The target was an AMP-activated protein kinase glycogen-binding domain-containing protein from bacteria.

Target sequence: MLTMKKNGNRVWVTFTFSPTYSVEDVAVSGEWNEWKEEPMKQKKNGDYYITKILRAGDSFQFGYKVNQNDWLTEEACPSVPTVYASQNSLLTL

Starting antibody Fv, numbered sequentially along each chain: VH: QVQLQQSGPRLVRPSQTLSLTCAISGDSISNRNFYWSWIRQSPSRGLEWLGRTHNRGTWKNKYAVSVESRITVNPDTSRNQFTLQLNSVTPEDTALYYCARAPFGGPPLSFLDYWGQGTLVTVSS VL: QSALTQPASVSGSPGQSITISCTGTSSDVGLINRIHWYQQHPDKAPKVLLYEVSKRPSGVSSRFSGSKSGNTASLTISGLQAEDQADYHCQSLDDDLRLVFGGGTKLTVL

Backbone model:
């Protein structure tokens, strides 16, 4: 799930991952920092979240690394194929 | 079929610049989905990643710390190739040099899926 | 920065299973999650065998499998064959997005 708040040419993007199975960690990884994995914080309800400040008018491919192994897309975003039969989410700002 | 074909001199004298070329067929060097890398191999150090170039609208480079003061990786879009320049070589730079392609973005990140044939470079007086 | 440690050599007989380890430092668990494996025959370039611990590219035999436990990744070769005699390298990506290789393992098929 994504929520966005635009402030000038900046967009505050909050990524929320809601687990549907046993999850011990989640990281977001995307083009904005050359796919560095960024650990997400866990809420009391079990959801994971992180907020990024990104530039309006940019687009970024990204995904979630779950349990240090599974690669998952964001359901709120269009998917694009990768070169190895997986998919990335596309964030358009 | 993606293919990487290497060329360049095999003997370089100490203090000179080592220059190698990697020509790409079956893909474009401008493809934003890939990094274009140089690796070397020696008995004493094994495989050693040297650096890469990558098209992100402008060309971005990253180098191994051990060589970053001496290395340049240059793309050549008109010839669909990229080059390695390593300045001020010593006999410790004697190695088998490879060019290689790495996927950029998403899984699988950072593995080298196509390799050149290798060029053995000897640095000797 | 983390280093990757491999045994210098392993050996096995045809038909057996063997395992090659690749160990990172205990403080960098992320390094092991990004492990890739390469096979290199004499006088040939390395060829990717597995990526991201256990994923197998098209055309790689199911006799090759990968796993991890703690700060160690493992390559397992089942049904060992003479053509499996080669050098095997593990590789990961450090926190600065630089590639790191293990020292390599020479597999001898007896």
């Amino acid at each position: 799930m994504l929520t966005m708040k635009k402030n000038g040419n900046r967009v505050w993007v909050t990524f929320t991952f809601s687990p549907t199975y046993s999850v011990e960690d989640v990281a977001v990884s995307g083009e904005w920092n050359e796919w560095k994995e960024e650990p997400m914080k866990q809420k009391k309800n079990g959801d994971y979240y992180i907020t990024k400040i990104l530039r309006a008018g940019d687009s970024f491919q990204f995904g979630y690394k779950v349990n240090q192994n599974d690669w998952l897309t964001e359901e709120a975003c269009p998917s694009v194929p990768t070169v190895y039969a997986s998919q990335n989410s596309l964030l358009t700002l | 079929q993606v293919q990487l074909q290497q060329s360049g001199p095999r003997l370089v004298r100490p203090s000179q610049t080592l220059s190698l070329t990697c020509a790409i067929s079956g893909d474009s060097i401008s493809n934003r989905n890939f990094y274009w890398s140089w690796i070397r191999q020696s008995p004493s150090r094994g495989l050693e990643w040297l650096g890469r170039t990558h098209n992100r609208g402008t060309w971005k480079n990253k180098y191994a710390v051990s060589v970053e003061s001496r290395i340049t990786v240059n793309p050549d879009t008109s010839r669909n190739q990229f080059t390695l320049q390593l300045n001020s070589v010593t006999p410790e730079d004697t190695a088998l040099y490879y060019c290689a392609r790495a996927p950029f973005g998403g899984p699988p990140l950072s593995f080298l899926d196509y390799w050149g044939q290798g060029t053995l470079v000897t640095v000797s007086s | 920065q983390s280093a990757l440690t491999q045994p210098a050599s392993v050996s096995g007989s045809p038909g057996q299973s063997i395992t090659i380890s690749c160990t990172g430092t205990s403080s960098d668990v992320g390094l092991i999650n990004r492990i890739h494996w390469y096979q290199q025959h004499p006088d040939k370039a390395p060829k990717v065998l597995l990526y991201e611990v256990s994923k197998r590219p098209s055309g790689v035999s199911s006799r090759f499998s990968g796993s991890k436990s703690g700060n160690t990744a493992s390559l397992t070769i089942s049904g060992l064959q003479a053509e499996d005699q080669a050098d095997y390298h593990c590789q990961s990506l450090d926190d600065d997005l630089r590639l790191v290789f293990g020292g390599g393992t020479k597999l001898t098929v007896l």

All structures and binding outcomes here were predicted, and none was measured.

The heavy-chain asparagine 33 to tyrosine mutation greatly boosted predicted affinity. In CDR-H1, the asparagine had made no lasting contact, whereas the tyrosine hydrogen-bonded to target Gln61 and lay against Gln61, Thr82 and Val83. Heavy-chain Arg32 also gained a salt bridge to target Glu31, while heavy-chain Arg52 lost its bridge to Glu34. This candidate became the template.

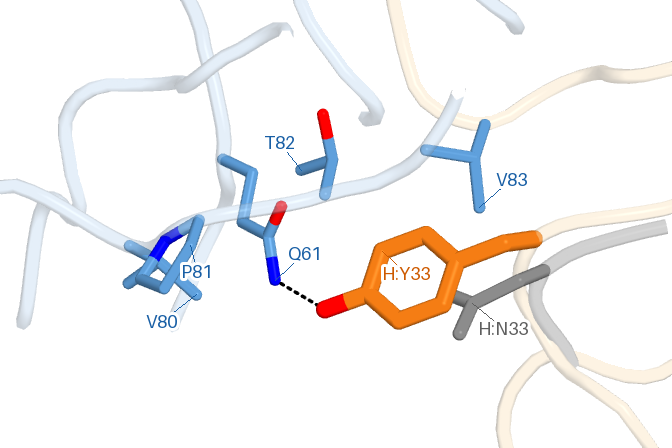
Heavy-chain asparagine 33 (gray) to tyrosine (orange), with target residues including Gln61, Thr82 and Val83 in blue. In every panel, a dashed line is a polar contact in that particular model; some don't hold up in repeat predictions, and the text doesn't count them.

Mutating heavy-chain proline 108 to serine and leucine 109 to glutamine was strongly detrimental to modelled binding. These CDR-H3 residues had rested on target Tyr84 and Trp35, respectively, and their replacements largely let go. Polar side chains probably suited those aromatic surfaces poorly, though the two effects could not be separated.

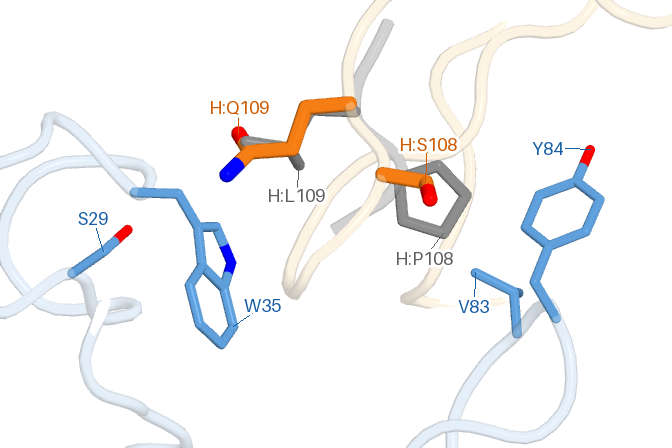
Heavy-chain proline 108 to serine and leucine 109 to glutamine, with target Trp35 and Tyr84.

Heavy-chain proline 103 to valine seemed to diminish computed affinity. Valine still met target Tyr84, which even gained other contacts, so the contacts did not explain the loss. Proline may have helped shape CDR-H3.

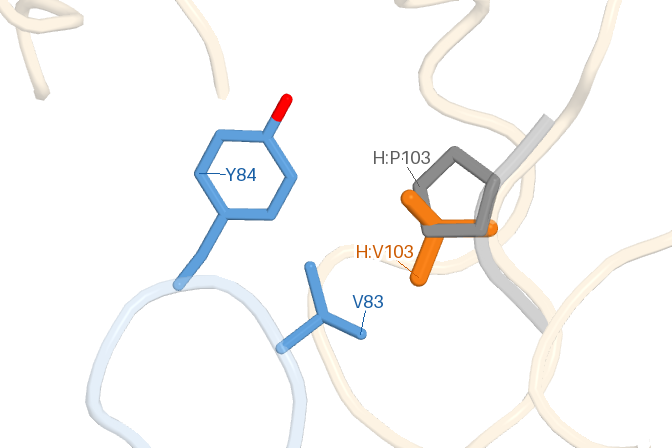
Heavy-chain proline 103 to valine, with target Val83 and Tyr84.

When heavy-chain arginine 56 to phenylalanine and light-chain leucine 93 to serine were introduced, predicted binding weakened. The CDR-H2 phenylalanine touched target Glu31 and Glu34 but could not replace arginine's salt bridge to Glu31 or its hydrogen bond to the Ser59 backbone. Light-chain position 93 had no stable contact either way, but its CDR-L3 neighbour Leu97 disengaged, so either mutation could have contributed.

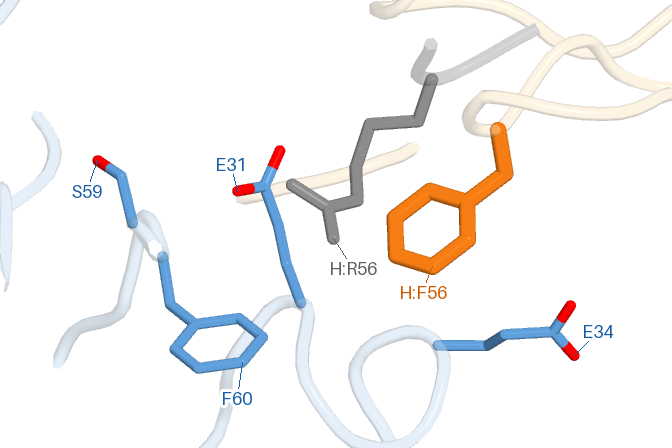
Heavy-chain arginine 56 to phenylalanine, with target Glu31, Glu34, Ser59 and Phe60.

The heavy-chain phenylalanine 111 to leucine mutation severely compromised expected affinity. Leucine still reached target Tyr84, but heavy-chain Tyr33 came away from target Thr82 and Val83. The larger ring in CDR-H3 may have helped seat the surrounding loops.

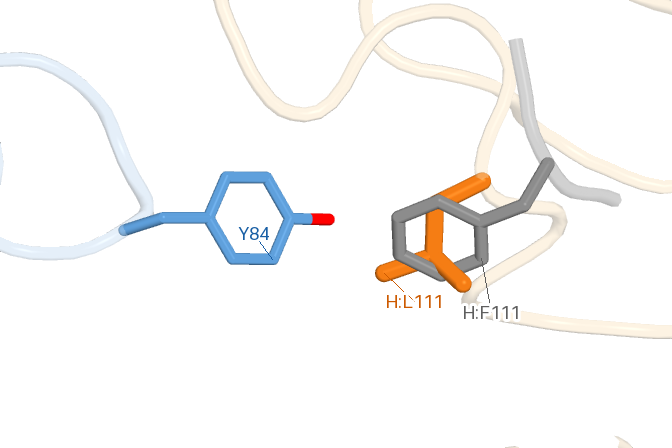
Heavy-chain phenylalanine 111 to leucine, with target Tyr84.

For modelled binding, heavy-chain asparagine 55 to tyrosine together with lysine 60 to serine was beneficial. In CDR-H2, Ser60 hydrogen-bonded to target Glu34, which the lysine had only grazed, and heavy-chain Arg52 regained its salt bridge there. Light-chain Tyr51 also settled against target Tyr84. Heavy-chain position 55 held no persistent contact before or after, although an indirect role remained possible. Both mutations entered the template.

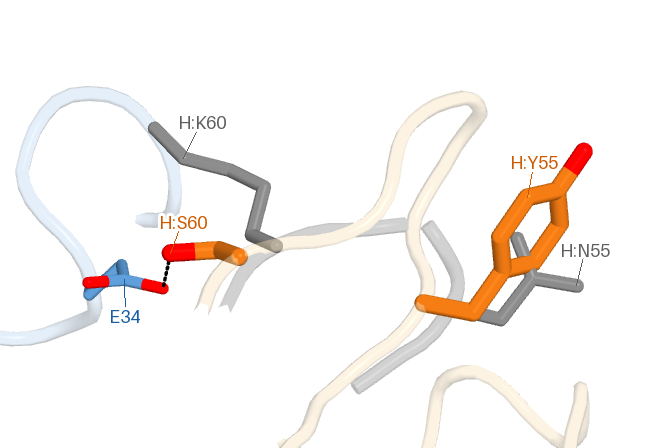
Heavy-chain asparagine 55 to tyrosine and lysine 60 to serine, with target Glu34.

Heavy-chain arginine 32 to isoleucine, paired with light-chain aspartate 96 to leucine, appeared to diminish predicted affinity sharply. Each removed a salt bridge, from CDR-H1 to target Glu31 and from CDR-L3 to target Lys36, respectively. Hydrocarbon side chains presumably offered those charges little in return.

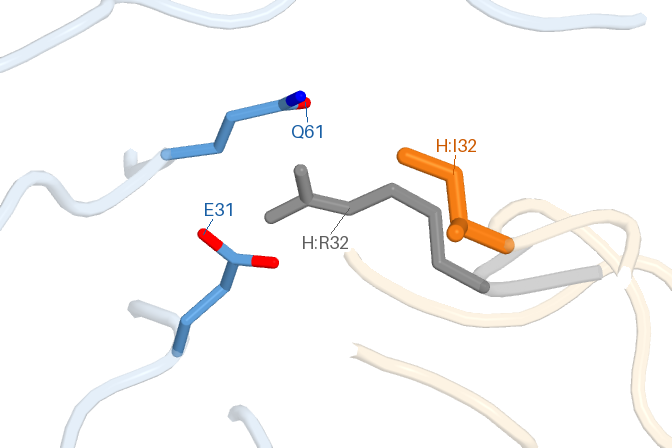
Heavy-chain arginine 32 to isoleucine, with target Glu31 and Gln61.

With heavy-chain proline 103 to alanine, the antibody was predicted to be a much looser partner. Alanine kept the contact with target Tyr84, but light-chain Tyr51 left that ring and heavy-chain Tyr33 left target Thr82. As with valine, the missing backbone constraint was a plausible cause.

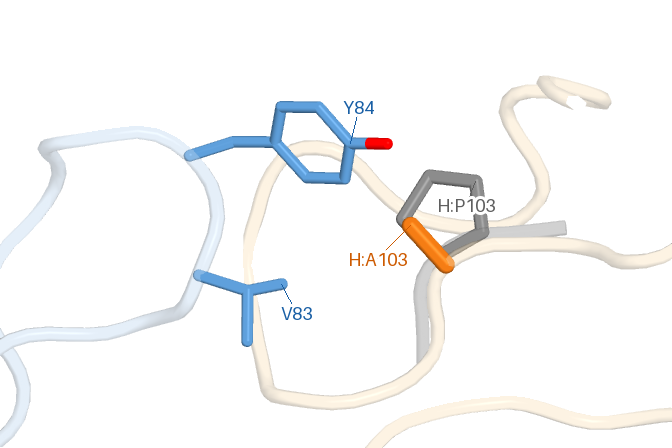
Heavy-chain proline 103 to alanine, with target Val83 and Tyr84.

The heavy-chain glycine 106 to glutamine mutation badly compromised computed affinity. Glycine had only brushed target Trp35 and Asn88, while glutamine hydrogen-bonded to Trp71 and Ser86. However, its CDR-H3 neighbours Phe104 and Pro107 lost their backbone hydrogen bonds to target Trp35 and Ser86, suggesting that the added side chain disturbed the loop's fit.

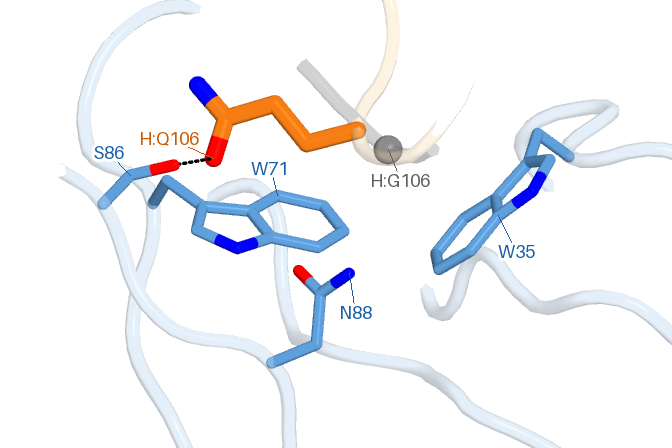
Heavy-chain glycine 106 to glutamine, with target Trp35, Trp71, Ser86 and Asn88.

For predicted binding, heavy-chain tyrosine 33 to phenylalanine was detrimental. The ring stayed on target Val83 but lost the Gln61 hydrogen bond and the Thr82 contact. Since only the hydroxyl had been removed, it likely supplied part of tyrosine's advantage.

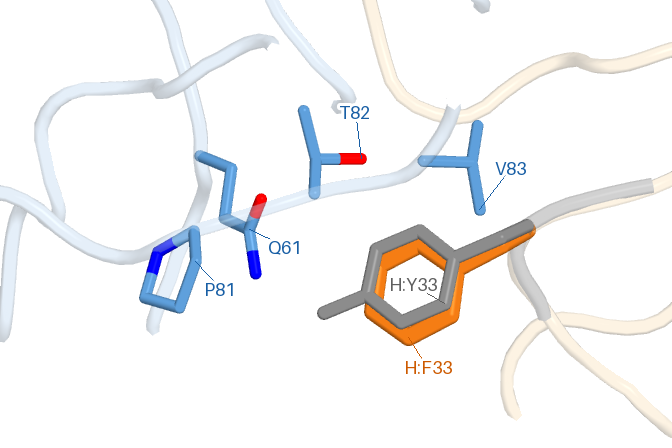
Heavy-chain tyrosine 33 to phenylalanine, with target Gln61, Thr82 and Val83.

Heavy-chain glycine 105 to glutamate seemed to lower modelled affinity. This CDR-H3 glycine had made backbone hydrogen bonds to target Thr82 and Asn88. Glutamate instead leaned on Thr82 and bonded to the Val83 backbone, apparently displacing heavy-chain Tyr33, which lost its target contacts.

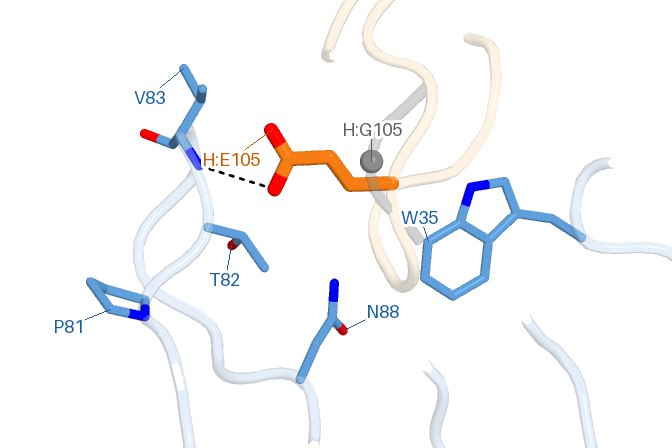
Heavy-chain glycine 105 to glutamate, with target Thr82, Val83 and Asn88.

When heavy-chain arginine 52 to histidine was introduced, expected binding weakened greatly. The shorter, mostly neutral histidine did not sustain the CDR-H2 salt bridge to target Glu34, and heavy-chain Leu109 slipped off target Trp35. Both reach and charge probably mattered.

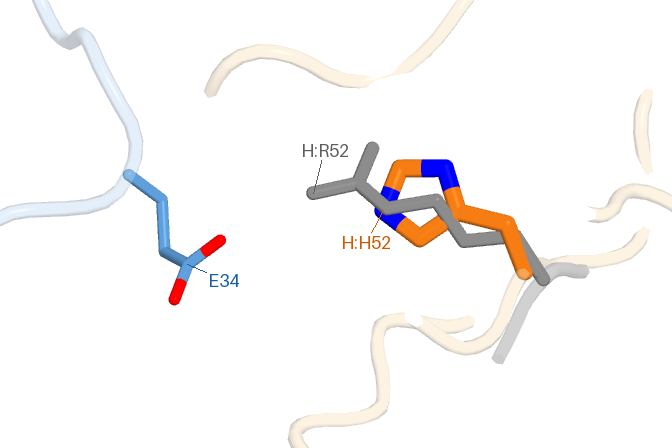
Heavy-chain arginine 52 to histidine, with target Glu34.

The heavy-chain phenylalanine 104 to methionine and light-chain aspartate 96 to glutamate mutations together cut predicted affinity steeply. Methionine still covered target Glu34 and Trp35, and glutamate kept the salt bridge to Lys36. Yet CDR-H3 lost backbone hydrogen bonds to target Trp35 and Asn88, and heavy-chain Tyr33 lost its packing. Even this conservative pair apparently shifted the fit.

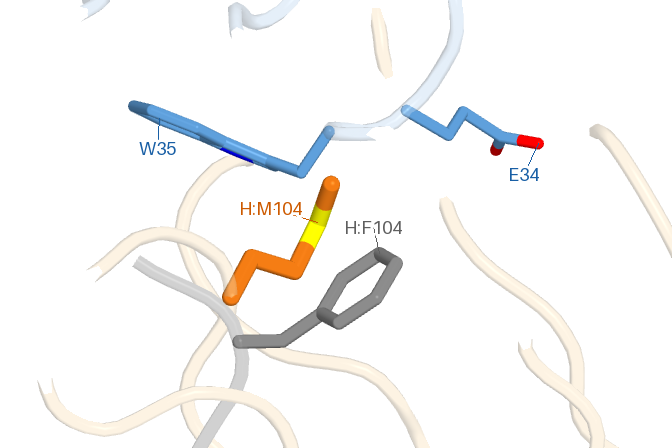
Heavy-chain phenylalanine 104 to methionine, with target Glu34 and Trp35.

With heavy-chain tyrosine 33 to arginine and aspartate 113 to alanine, the candidate was modelled as a far looser partner. Arginine retained target Val83 but gave up Gln61 and Thr82, while alanine in CDR-H3 could not keep aspartate's hydrogen bond to target Tyr84. Either loss could have contributed.

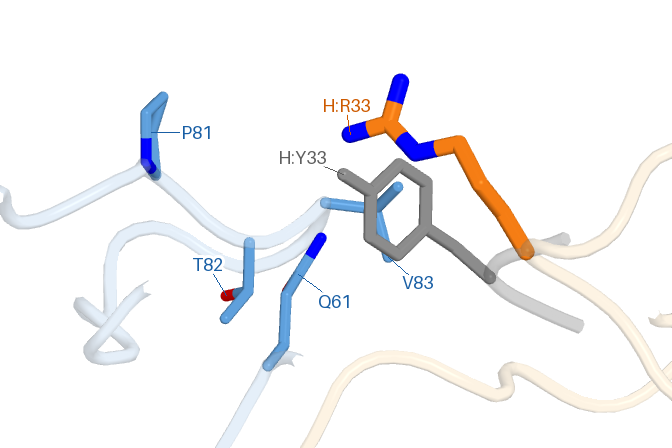
Heavy-chain tyrosine 33 to arginine, with target Gln61, Thr82 and Val83.

Heavy-chain serine 60 to threonine seemed to leave predicted affinity intact. Both side chains hydrogen-bonded to target Glu34, and the extra methyl group was apparently tolerated. The template kept serine.

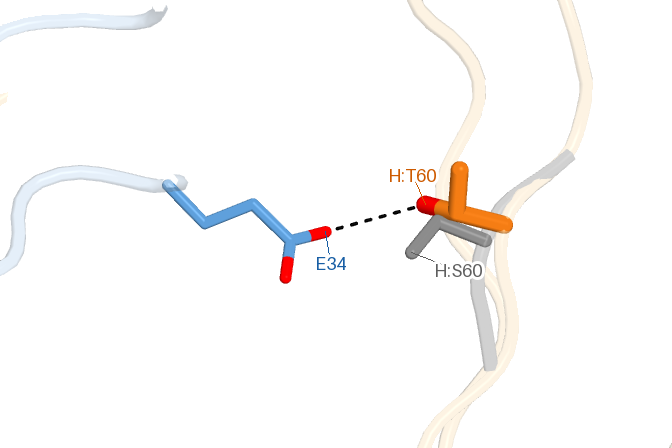
Heavy-chain serine 60 to threonine, with target Glu34.

When heavy-chain proline 108 to asparagine was introduced, computed binding weakened. Packing against target Tyr84 gave way to a hydrogen bond with Glu37, and CDR-H3 lost backbone bonds to target Trp35, Ser86 and Asn88. Proline probably braced the loop as well as covering the tyrosine, consistent with the earlier candidate carrying serine here.

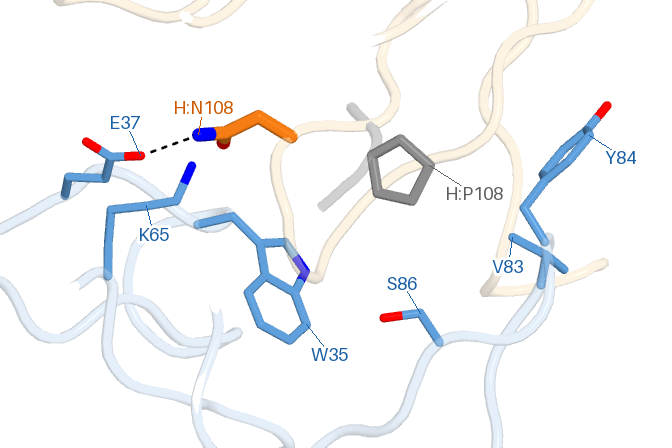
Heavy-chain proline 108 to asparagine, with target Trp35, Glu37, Tyr84 and Ser86.

Heavy-chain arginine 32 to glycine and arginine 52 to glutamine made the antibody a much looser partner in the prediction. The salt bridges to target Glu31 and Glu34 disappeared, and neither replacement held a contact. New backbone bonds from heavy-chain Gly106 to target Ser86 and Asn88 apparently could not compensate.

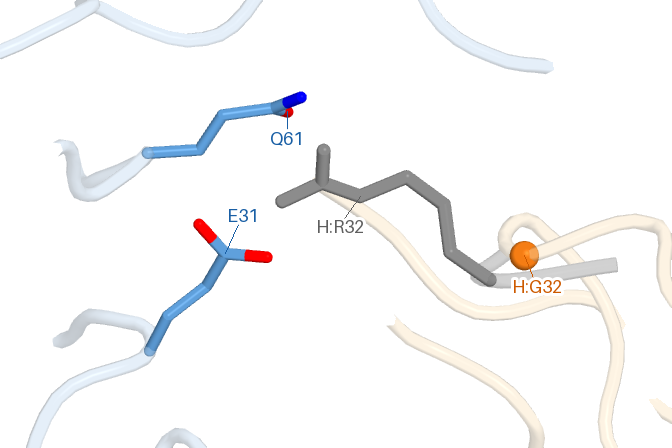
Heavy-chain arginine 32 to glycine, with target Glu31 and Gln61.

The best design overall carried heavy-chain asparagine 33 to tyrosine, asparagine 55 to tyrosine and lysine 60 to serine, with the light chain unchanged. It was predicted to bind far better than the starting antibody, through a confidently modelled interface.

Final sequence: VH: QVQLQQSGPRLVRPSQTLSLTCAISGDSISNRYFYWSWIRQSPSRGLEWLGRTHYRGTWSNKYAVSVESRITVNPDTSRNQFTLQLNSVTPEDTALYYCARAPFGGPPLSFLDYWGQGTLVTVSS VL: QSALTQPASVSGSPGQSITISCTGTSSDVGLINRIHWYQQHPDKAPKVLLYEVSKRPSGVSSRFSGSKSGNTASLTISGLQAEDQADYHCQSLDDDLRLVFGGGTKLTVL

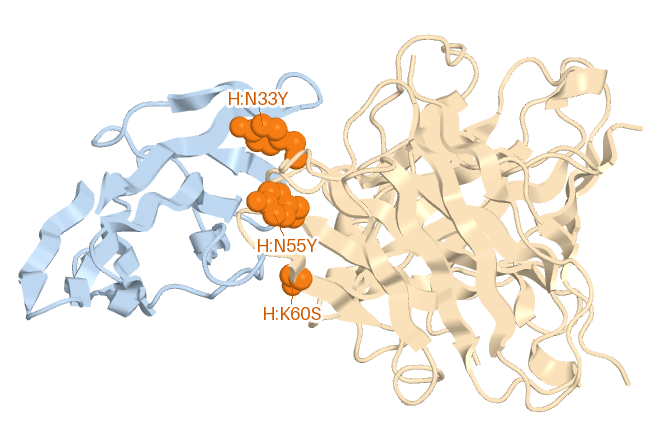
The final complex, with the target pale blue, the antibody pale orange and the mutated side chains as orange spheres.

The predictions favored a binder that matched the target's charges: heavy-chain Arg32 and Arg56 at target Glu31, heavy-chain Arg52 at Glu34, and light-chain Asp96 at Lys36. Of these, only Arg52 was mutated alone. Heavy-chain position 60 accepted either serine or threonine beside target Glu34, while heavy-chain position 33 did best with tyrosine, its ring on target Thr82 and Val83 and its hydroxyl available to Gln61.

In heavy-chain CDR-H3, the predictions favored the original loop. Pro103, Pro108 and Phe111 gave target Tyr84 nonpolar rings to rest against, and heavy-chain Asp113 supplied a hydrogen bond. Heavy-chain Phe104 and Leu109 covered target Trp35, while the loop's Gly105 and Gly106 seemed to let its backbone approach closely. The changes to avoid were removing the paired charges, replacing those prolines, trimming the aromatics and adding side chains at the glycines, even when a new contact came in exchange.